Designing a nanobody against ferredoxin

This site on ferredoxin, a small iron-sulfur electron carrier, posed a mixed chemical problem. Cysteine-bearing and hydrophobic loops lay beside helices offering small side chains and charged ones, so a binder had to cover nonpolar surface without stranding polar groups away from water.

The target sequence: MPNKNNKFANNVAGKMYVDDSCIACDACVTAAPACFAMDENDGHAYVKKQPNTPEEEERAREAMETCPVEAIGNDGES

The starting nanobody, 122 residues long: QVQLQESGGGLVQAGGSLRLSCAASGTIFRIFFEGWYRQAPGKERELVAGISSYGITHYADSVKGRFTISRDNAKNTVYLQMNSLKPEDTAVYYCAVLALTREDPTRPRMYWGQGTQVTVSS

The predicted pose of the binder on its target:
């Protein structure tokens, strides 16, 4: 389960985030390149833009659902 | 099409070892993650061990220090070395690969093997 208390600092503010379970597999960046990027220096993905179109929301959801270590959450504003 | 061929399961006494292998083939364009999941009767499937394409590993707490995942890139094969086996490790073990295929090059998907039974007797 992703945990908003462990999210990386460079996620932009909003519902979506990547937490410190990330293993830098690039799958989320591939699935939703408008919303996720890789922090090459620290070796993890992060949310560069919150999804705000129907397509971006679909792709971000797919990235979250396919993350094998469940590092992507959407409760960042709860 | 993606095909995953698992091998190495079987019956072993507690304290013993097994090594699982998973060979991937088919129209794979890019692999992001390879892993082993297990499912015991009446329980949900759980991730046991995984390795990213960059070699970063992840283990369930219940197997840390006992199981080791590794990958042979030349053979396109991932291995799970299972040491100090316990009866609670008894499950069907599934190989899984998160990948792109040439038929769908923009949407990563998880592909699954048919499973191999591991039984650890007391």
């Amino acid at each position: 389960m992703p945990n908003k208390n462990n999210k990386f600092a460079n996620n932009v503010a909003g519902k979506m985030y990547v937490d410190d379970s990330c293993i830098a597999c690039d799958a989320c960046v591939t699935a939703a390149p408008a919303c996720f990027a890789m922090d090459e220096n620290d070796g993890h993905a992060y949310v560069k833009k919150q999804p705000n179109t129907p397509e971006e929301e679909e792709r971000a959801r797919e990235a979250m659902e396919t993350c094998p270590v469940e590092a992507i959450g959407n409760d960042g504003e709860s | 099409q993606v095909q995953l061929q698992e091998s190495g399961g079987g019956l072993v006494q507690a304290g013993g070892s097994l090594r699982l292998s998973c060979a991937a083939s088919g129209t794979i364009f890019r692999i992001f993650f390879e892993g082993w999941y297990r499912q015991a009767p009446g329980k949900e499937r759980e991730l046991v061990a995984g390795i990213s394409s960059y070699g970063i590993t992840h283990y369930a707490d219940s197997v840390k220090g006992r199981f080791t995942i590794s990958r042979d890139n030349a053979k396109n094969t991932v291995y799970l070395q299972m040491n100090s086996l316990k009866p609670e490790d008894t499950a069907v073990y599934y190989c899984a690969v998160l990948a792109l295929t040439r038929e769908d090059p923009t949407r990563p998907r998880m592909y699954w093997g048919q499973g191999t039974q591991v039984t650890v007797s007391s």

Numbering runs sequentially along each chain and follows no antibody scheme. All structures were modelled, and every outcome is a prediction from scoring the interface, with nothing measured. A script chose the mutations and applied them to the current lead, initially the starting nanobody.

The first design was H58W/P108W. H58 in CDR2 had rested against target V69, and P108 in CDR3 against the helical target residues A27, T30 and A31. Predicted affinity was far lower. W58 kept V69, while W108 left A27, reached target E62 and hydrogen bonded to T66. Nearby, binder L98, L100 and R107 all lost contacts, suggesting that the large indole displaced CDR3.

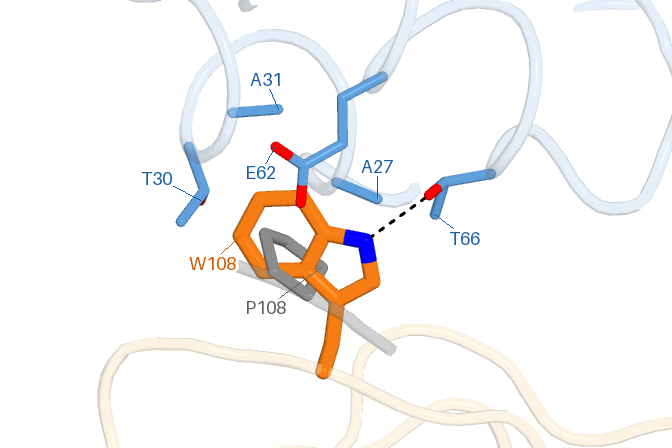
P108W, with the old side chain in gray, the new in orange, and target A27, T30, A31, E62 and T66 in blue. Each close-up shows one of several predicted models, with close polar atoms joined by dashes; only those that persist from model to model count as bonds in the text.

Y54P/P108R changed the same proline along with CDR2's Y54, which had touched target A24 and hydrogen bonded to D26. The pair was predicted to weaken binding greatly. P54 lost D26. R108 kept the helix contacts and added a salt bridge to target E62, but the same CDR3 neighbours were disturbed, so proline may have mattered for loop shape.

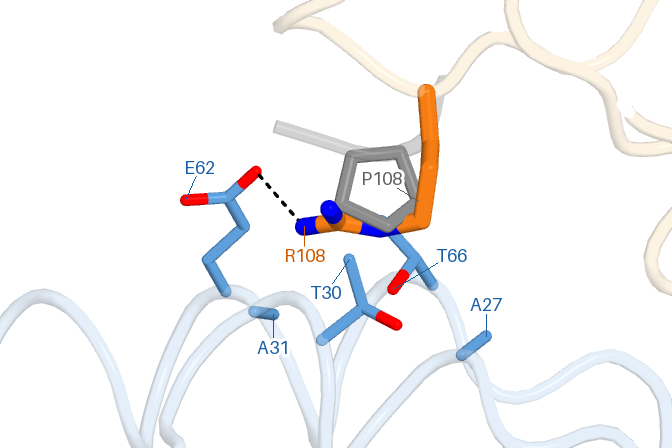
P108R beside target A27, T30, A31, E62 and T66.

In CDR1, R30L/F33V replaced an arginine paired with target D26 and a phenylalanine lying on target I23 and P68. This design was far inferior by the score. L30 found no lasting partner, whereas V33 retained the ring's partners and added C25. Losing the salt bridge was a plausible cost, though the smaller side chain at 33 could also have contributed.

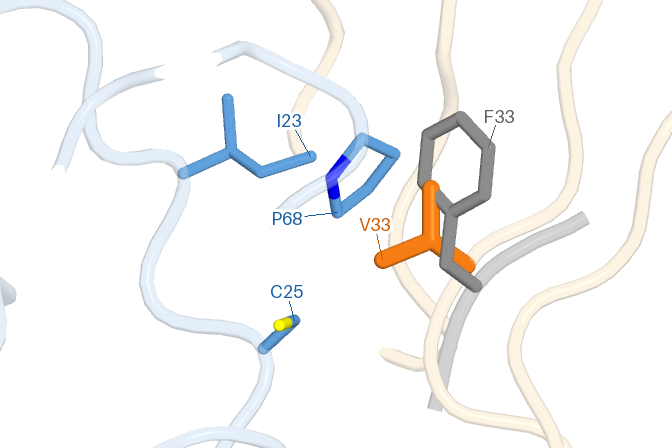
F33V with target I23, C25 and P68.

S52N/I56R altered CDR2, where S52 had touched target I23 and C25, and I56 had leaned on I23. Predicted affinity was higher, and this became the current lead. N52 hydrogen bonded to the target backbone at I23 and A24, and R56 did so at C22 and G43 while still lying along I23. The amide and guanidinium probably satisfied exposed backbone groups, although their separate contributions were unknown.

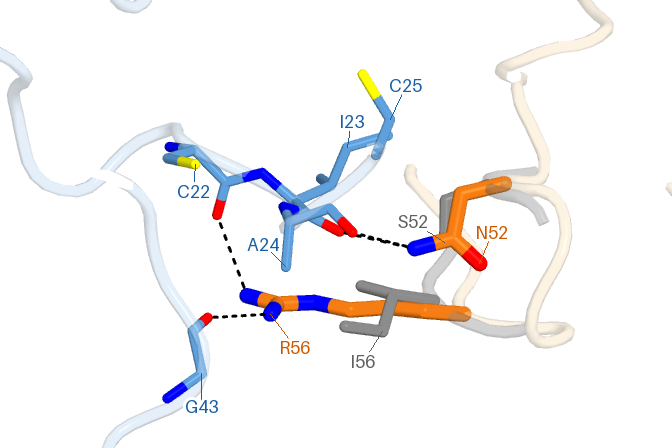
S52N/I56R among target C22, I23, A24, C25 and G43.

On that background came L98F/L100I in CDR3. L98 had sat between target A27 and P68, and L100 against T30. Binding was predicted to weaken sharply. Those contacts all survived, and F98 even reached target T66, so the contacts did not explain the result. The ring may have fitted poorly where leucine had sat.

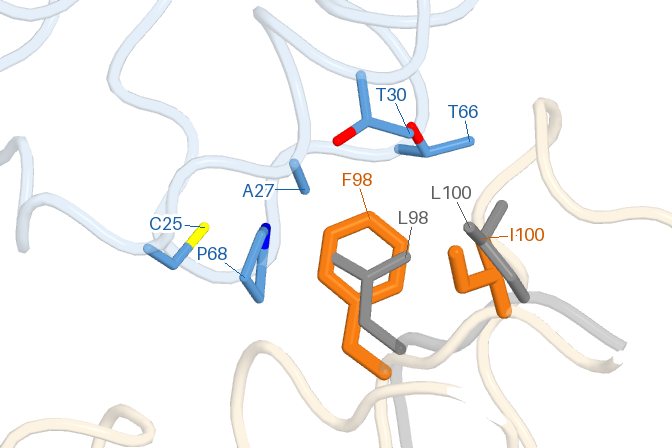
L98F/L100I facing target C25, A27, T30, T66 and P68.

L100S/R107F replaced the leucine on target T30 and a CDR3 arginine that formed salt bridges with target E58 and E62, close to the like charge of R59. The design was inferior by the score. S100 disengaged, and F107 merely rested on E62. New hydrogen bonds from binder R30 to target T30 and binder T106 to target R59 apparently did not repay the lost charge pairing and packing.

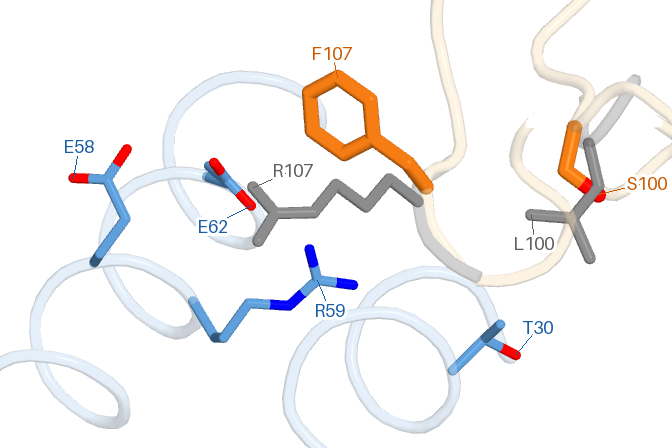
L100S/R107F with target T30, E58, R59 and E62.

F33M/L98F changed two residues that met target P68, with F33 also covering I23 and L98 also touching A27. Predicted affinity fell a long way. M33 kept the same partners and F98 again added T66, while binder Y54 and R107 lost some packing. A second poor result with F98 cast suspicion on that ring, though neither design isolated it.

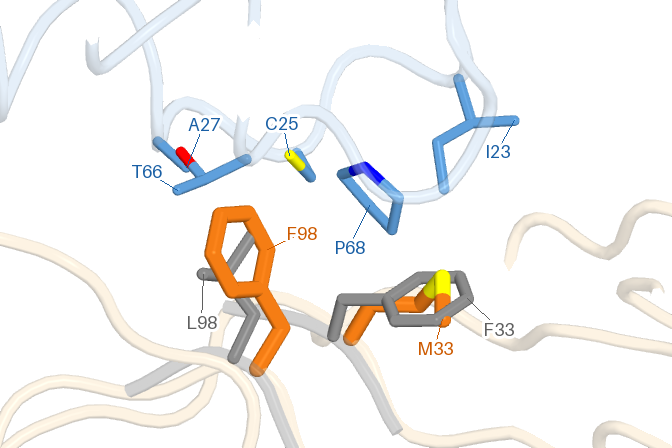
F33M/L98F against target I23, C25, A27, T66 and P68.

Y54M/H58Y exchanged the tyrosine bonded to target D26 and the histidine that, in the current lead, touched target I23 and V69. Predicted affinity was essentially unchanged, and the mutations were not kept. M54 made no persistent contact, and Y58 touched only V69. The Y54 hydrogen bond therefore seemed dispensable, unless Y58 compensated for it.

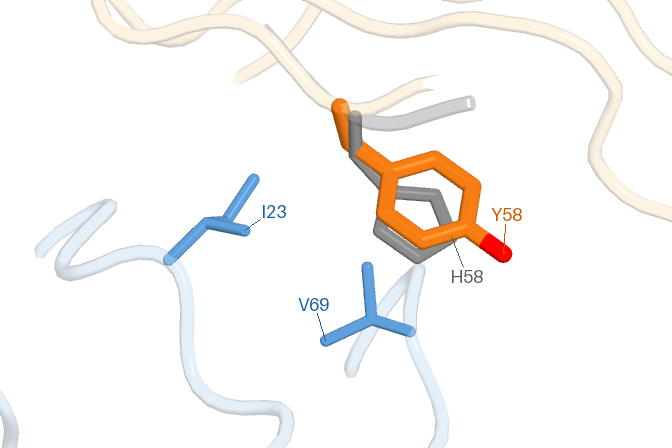
H58Y near target I23 and V69.

Next was F32W/T106A. F32 in CDR1 had spread across target C25, D26, A27 and T30, while T106 in CDR3 only grazed T30, A31 and R59. The score ranked this design far inferior. W32 kept its partners and hydrogen bonded to D26, and A106 stayed peripheral. However, binder R56 lost its bond to target C22, and Y54 and L100 lost packing, as though the larger ring had shifted the surrounding loops.

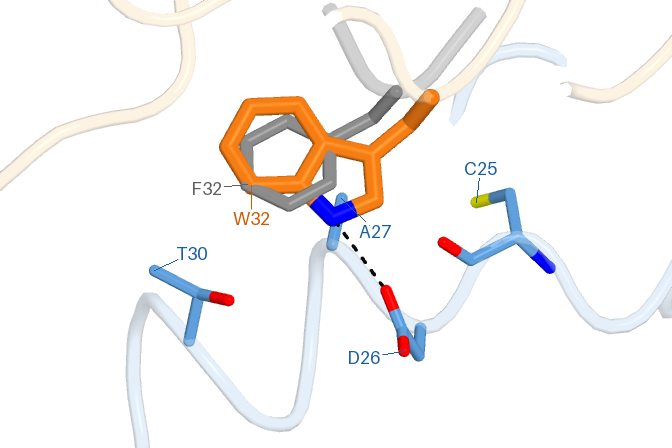
F32W over target C25, D26, A27 and T30.

T106L/P108A changed that lightly engaged threonine and the proline seated on target A27, T30 and A31. It was predicted to weaken binding substantially. L106 only brushed target R59 and E62, and A108 only E62 and T66, while binder L98 and L100 lost their hold on A27 and T30. A small replacement for proline had fared like the large ones, so bulk alone seemed an insufficient explanation.

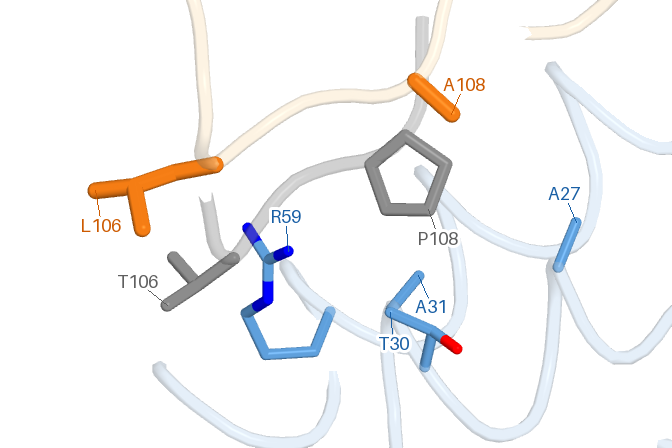
T106L/P108A alongside target A27, T30, A31 and R59.

H58V/L100T put smaller, branched side chains where histidine had touched target I23 and V69 and leucine had touched T30. The pair was predicted to strengthen binding and joined N52 and R56 in the current lead. V58 kept only I23, T100 scarcely reached T30, and binder L47 lost target V69. The contacts did not account for the gain, although relief of crowding was one possibility.

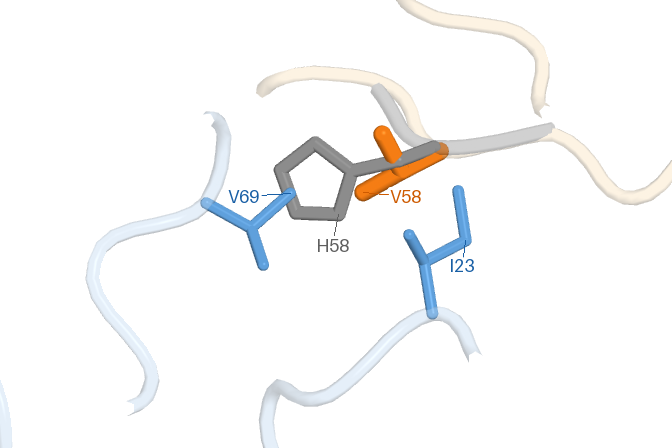
H58V next to target I23 and V69.

G50L/Y54H combined a CDR2 glycine that had no stable target contact with the tyrosine bonded to target D26. Predicted affinity was much lower. L50 reached target P68, but H54 only skimmed A24 and D26. Binder F33 lost target I23, and binder Y37 and N52 lost their bonds to the backbone of P68 and A24, respectively. Since Y54 had been replaced before without evident cost, crowding by L50 seemed the likelier cause.

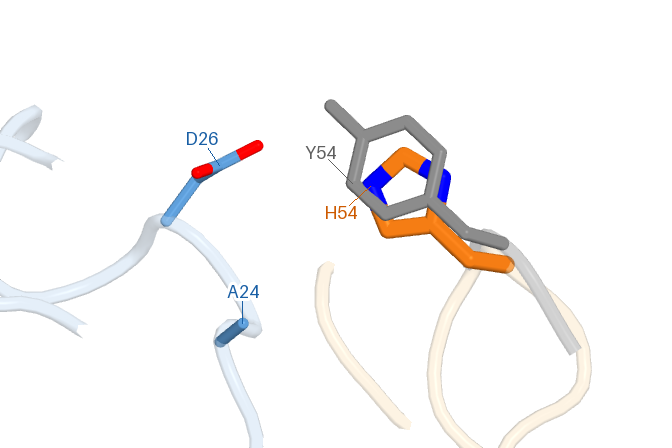
Y54H with target A24 and D26.

F32Y/T106D modified the ring spanning target C25, D26, A27 and T30, and the threonine that now hydrogen bonded to target R59. The design was about level by the score, so the current lead stood. Y32 preserved the packing and added a hydrogen bond to T30. D106 made only glancing contacts, with no salt bridge to R59. Both changes may have been neutral, or a gain may have offset a loss.

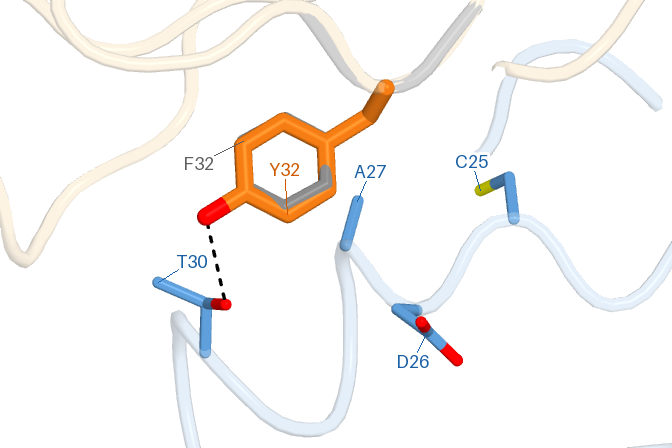
F32Y across target C25, D26, A27 and T30.

G50T/T57V changed two CDR2 residues, neither in regular contact with the target. Binding was predicted to weaken greatly. The new side chains made no lasting contact either, but binder R56 lost its bond to the backbone of target G43. An indirect effect on CDR2 shape was plausible, perhaps because position 50 had little room for a side chain.

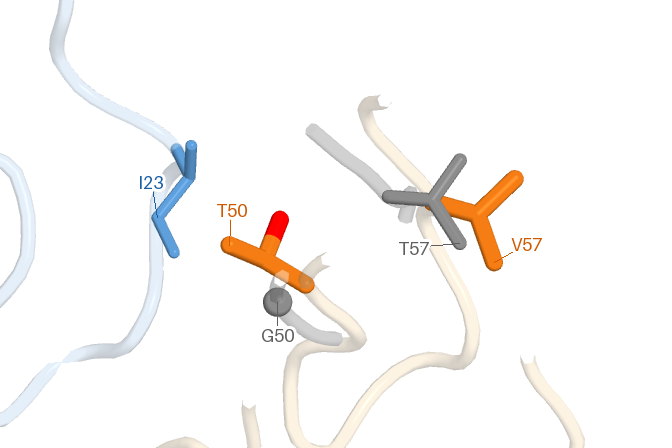
G50T/T57V shown with target I23.

F33R/L98N introduced polar groups where F33 had covered target I23 and P68, and L98 had met A27 and P68. It was far inferior by the score. The complex could not be modelled reliably, so no new contacts could be assigned. Placing a charge and an amide on this nonpolar patch would probably have cost hydration with little return.

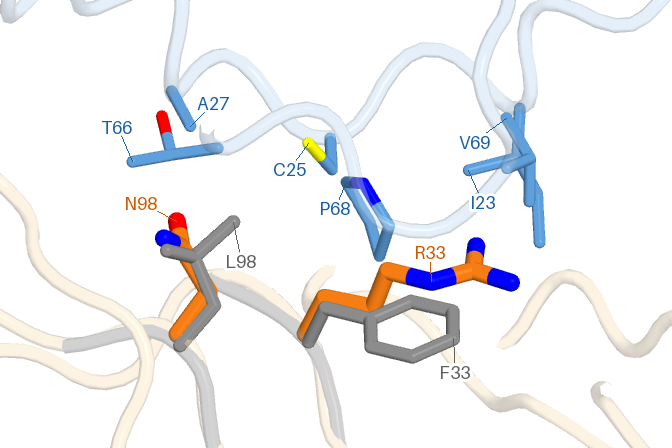
F33R/L98N laid onto the earlier design's pose, with target I23, C25, A27, T66, P68 and V69.

T100I/P108D replaced a threonine at the edge of target T30 and the proline on target A27, T30 and A31. Predicted affinity dropped steeply. I100 had no stable contact, and D108 only grazed A27, A31 and T66. A carboxylate probably suited neither the alanine surface nor the nearby target E62, and the loop had also lost proline's constraint.

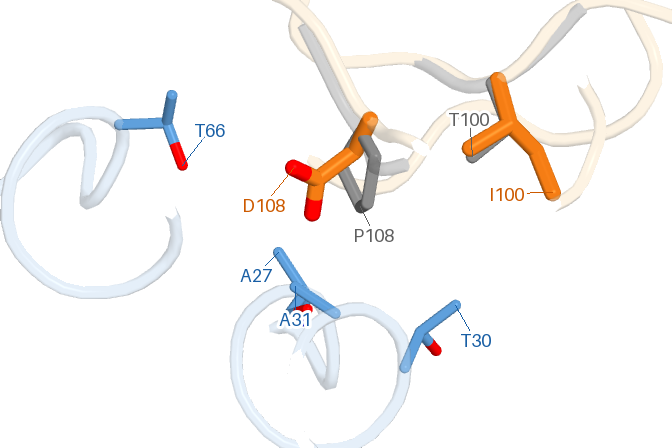
T100I/P108D near target A27, T30, A31 and T66.

L98G/T106I removed the side chain between target A27 and P68 and changed the threonine bonded to target R59. This was predicted to weaken binding by a wide margin. I106 still bonded to R59 through the backbone, but G98 lost contact, and binder F32 left target C25. Although binder M110 gained target T66, a gap and a looser loop at 98 probably outweighed it.

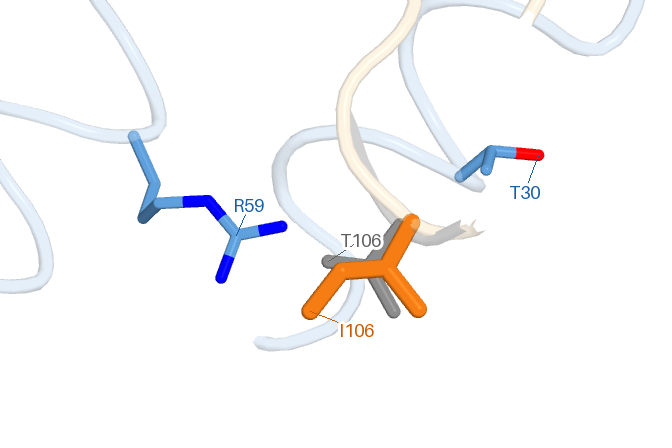
T106I beside target T30 and R59.

The best design overall was therefore S52N/I56R/H58V/L100T, with a confidently modelled interface and a predicted affinity far higher than the start.

Its sequence: QVQLQESGGGLVQAGGSLRLSCAASGTIFRIFFEGWYRQAPGKERELVAGINSYGRTVYADSVKGRFTISRDNAKNTVYLQMNSLKPEDTAVYYCAVLATTREDPTRPRMYWGQGTQVTVSS

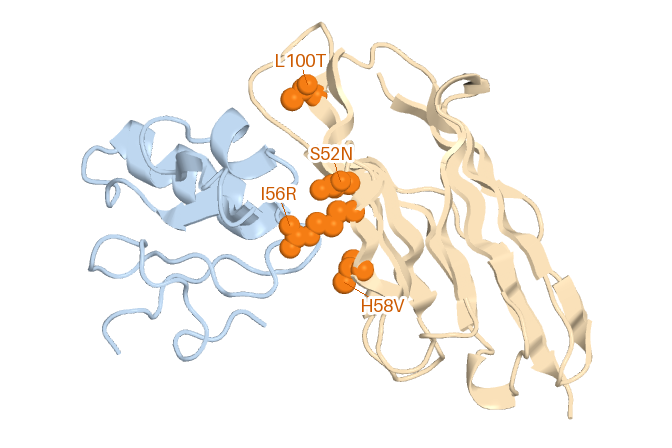
The whole final complex, with the target in pale blue, the binder in pale orange, and side chains that differ from the start as orange spheres.

Taken together, the predictions favored a closely fitted nonpolar centre: binder F32 over target C25, D26, A27 and T30, F33 on I23 and P68, L98 between A27 and P68, and P108 on A27, T30 and A31. Around it they favored hydrogen bond donors for the target's loop backbone, supplied by N52 and R56, and retention of R30 and R107 opposite target D26 and E62. The smaller V58 and T100 were preferred as a pair, while tyrosine at 32, methionine at 54 and aspartate at 106 appeared tolerable.

Because mutations always came in pairs, these assignments remain inferences. The predictions argued against replacing binder P108 or G50, putting tryptophan at 32, exchanging L98 for a ring, an amide or glycine, and giving up the aromatic ring at 33. Extra contacts from a larger side chain often came with losses nearby, so the predictions favored preserving the central fit and adding polar bonds at its edge.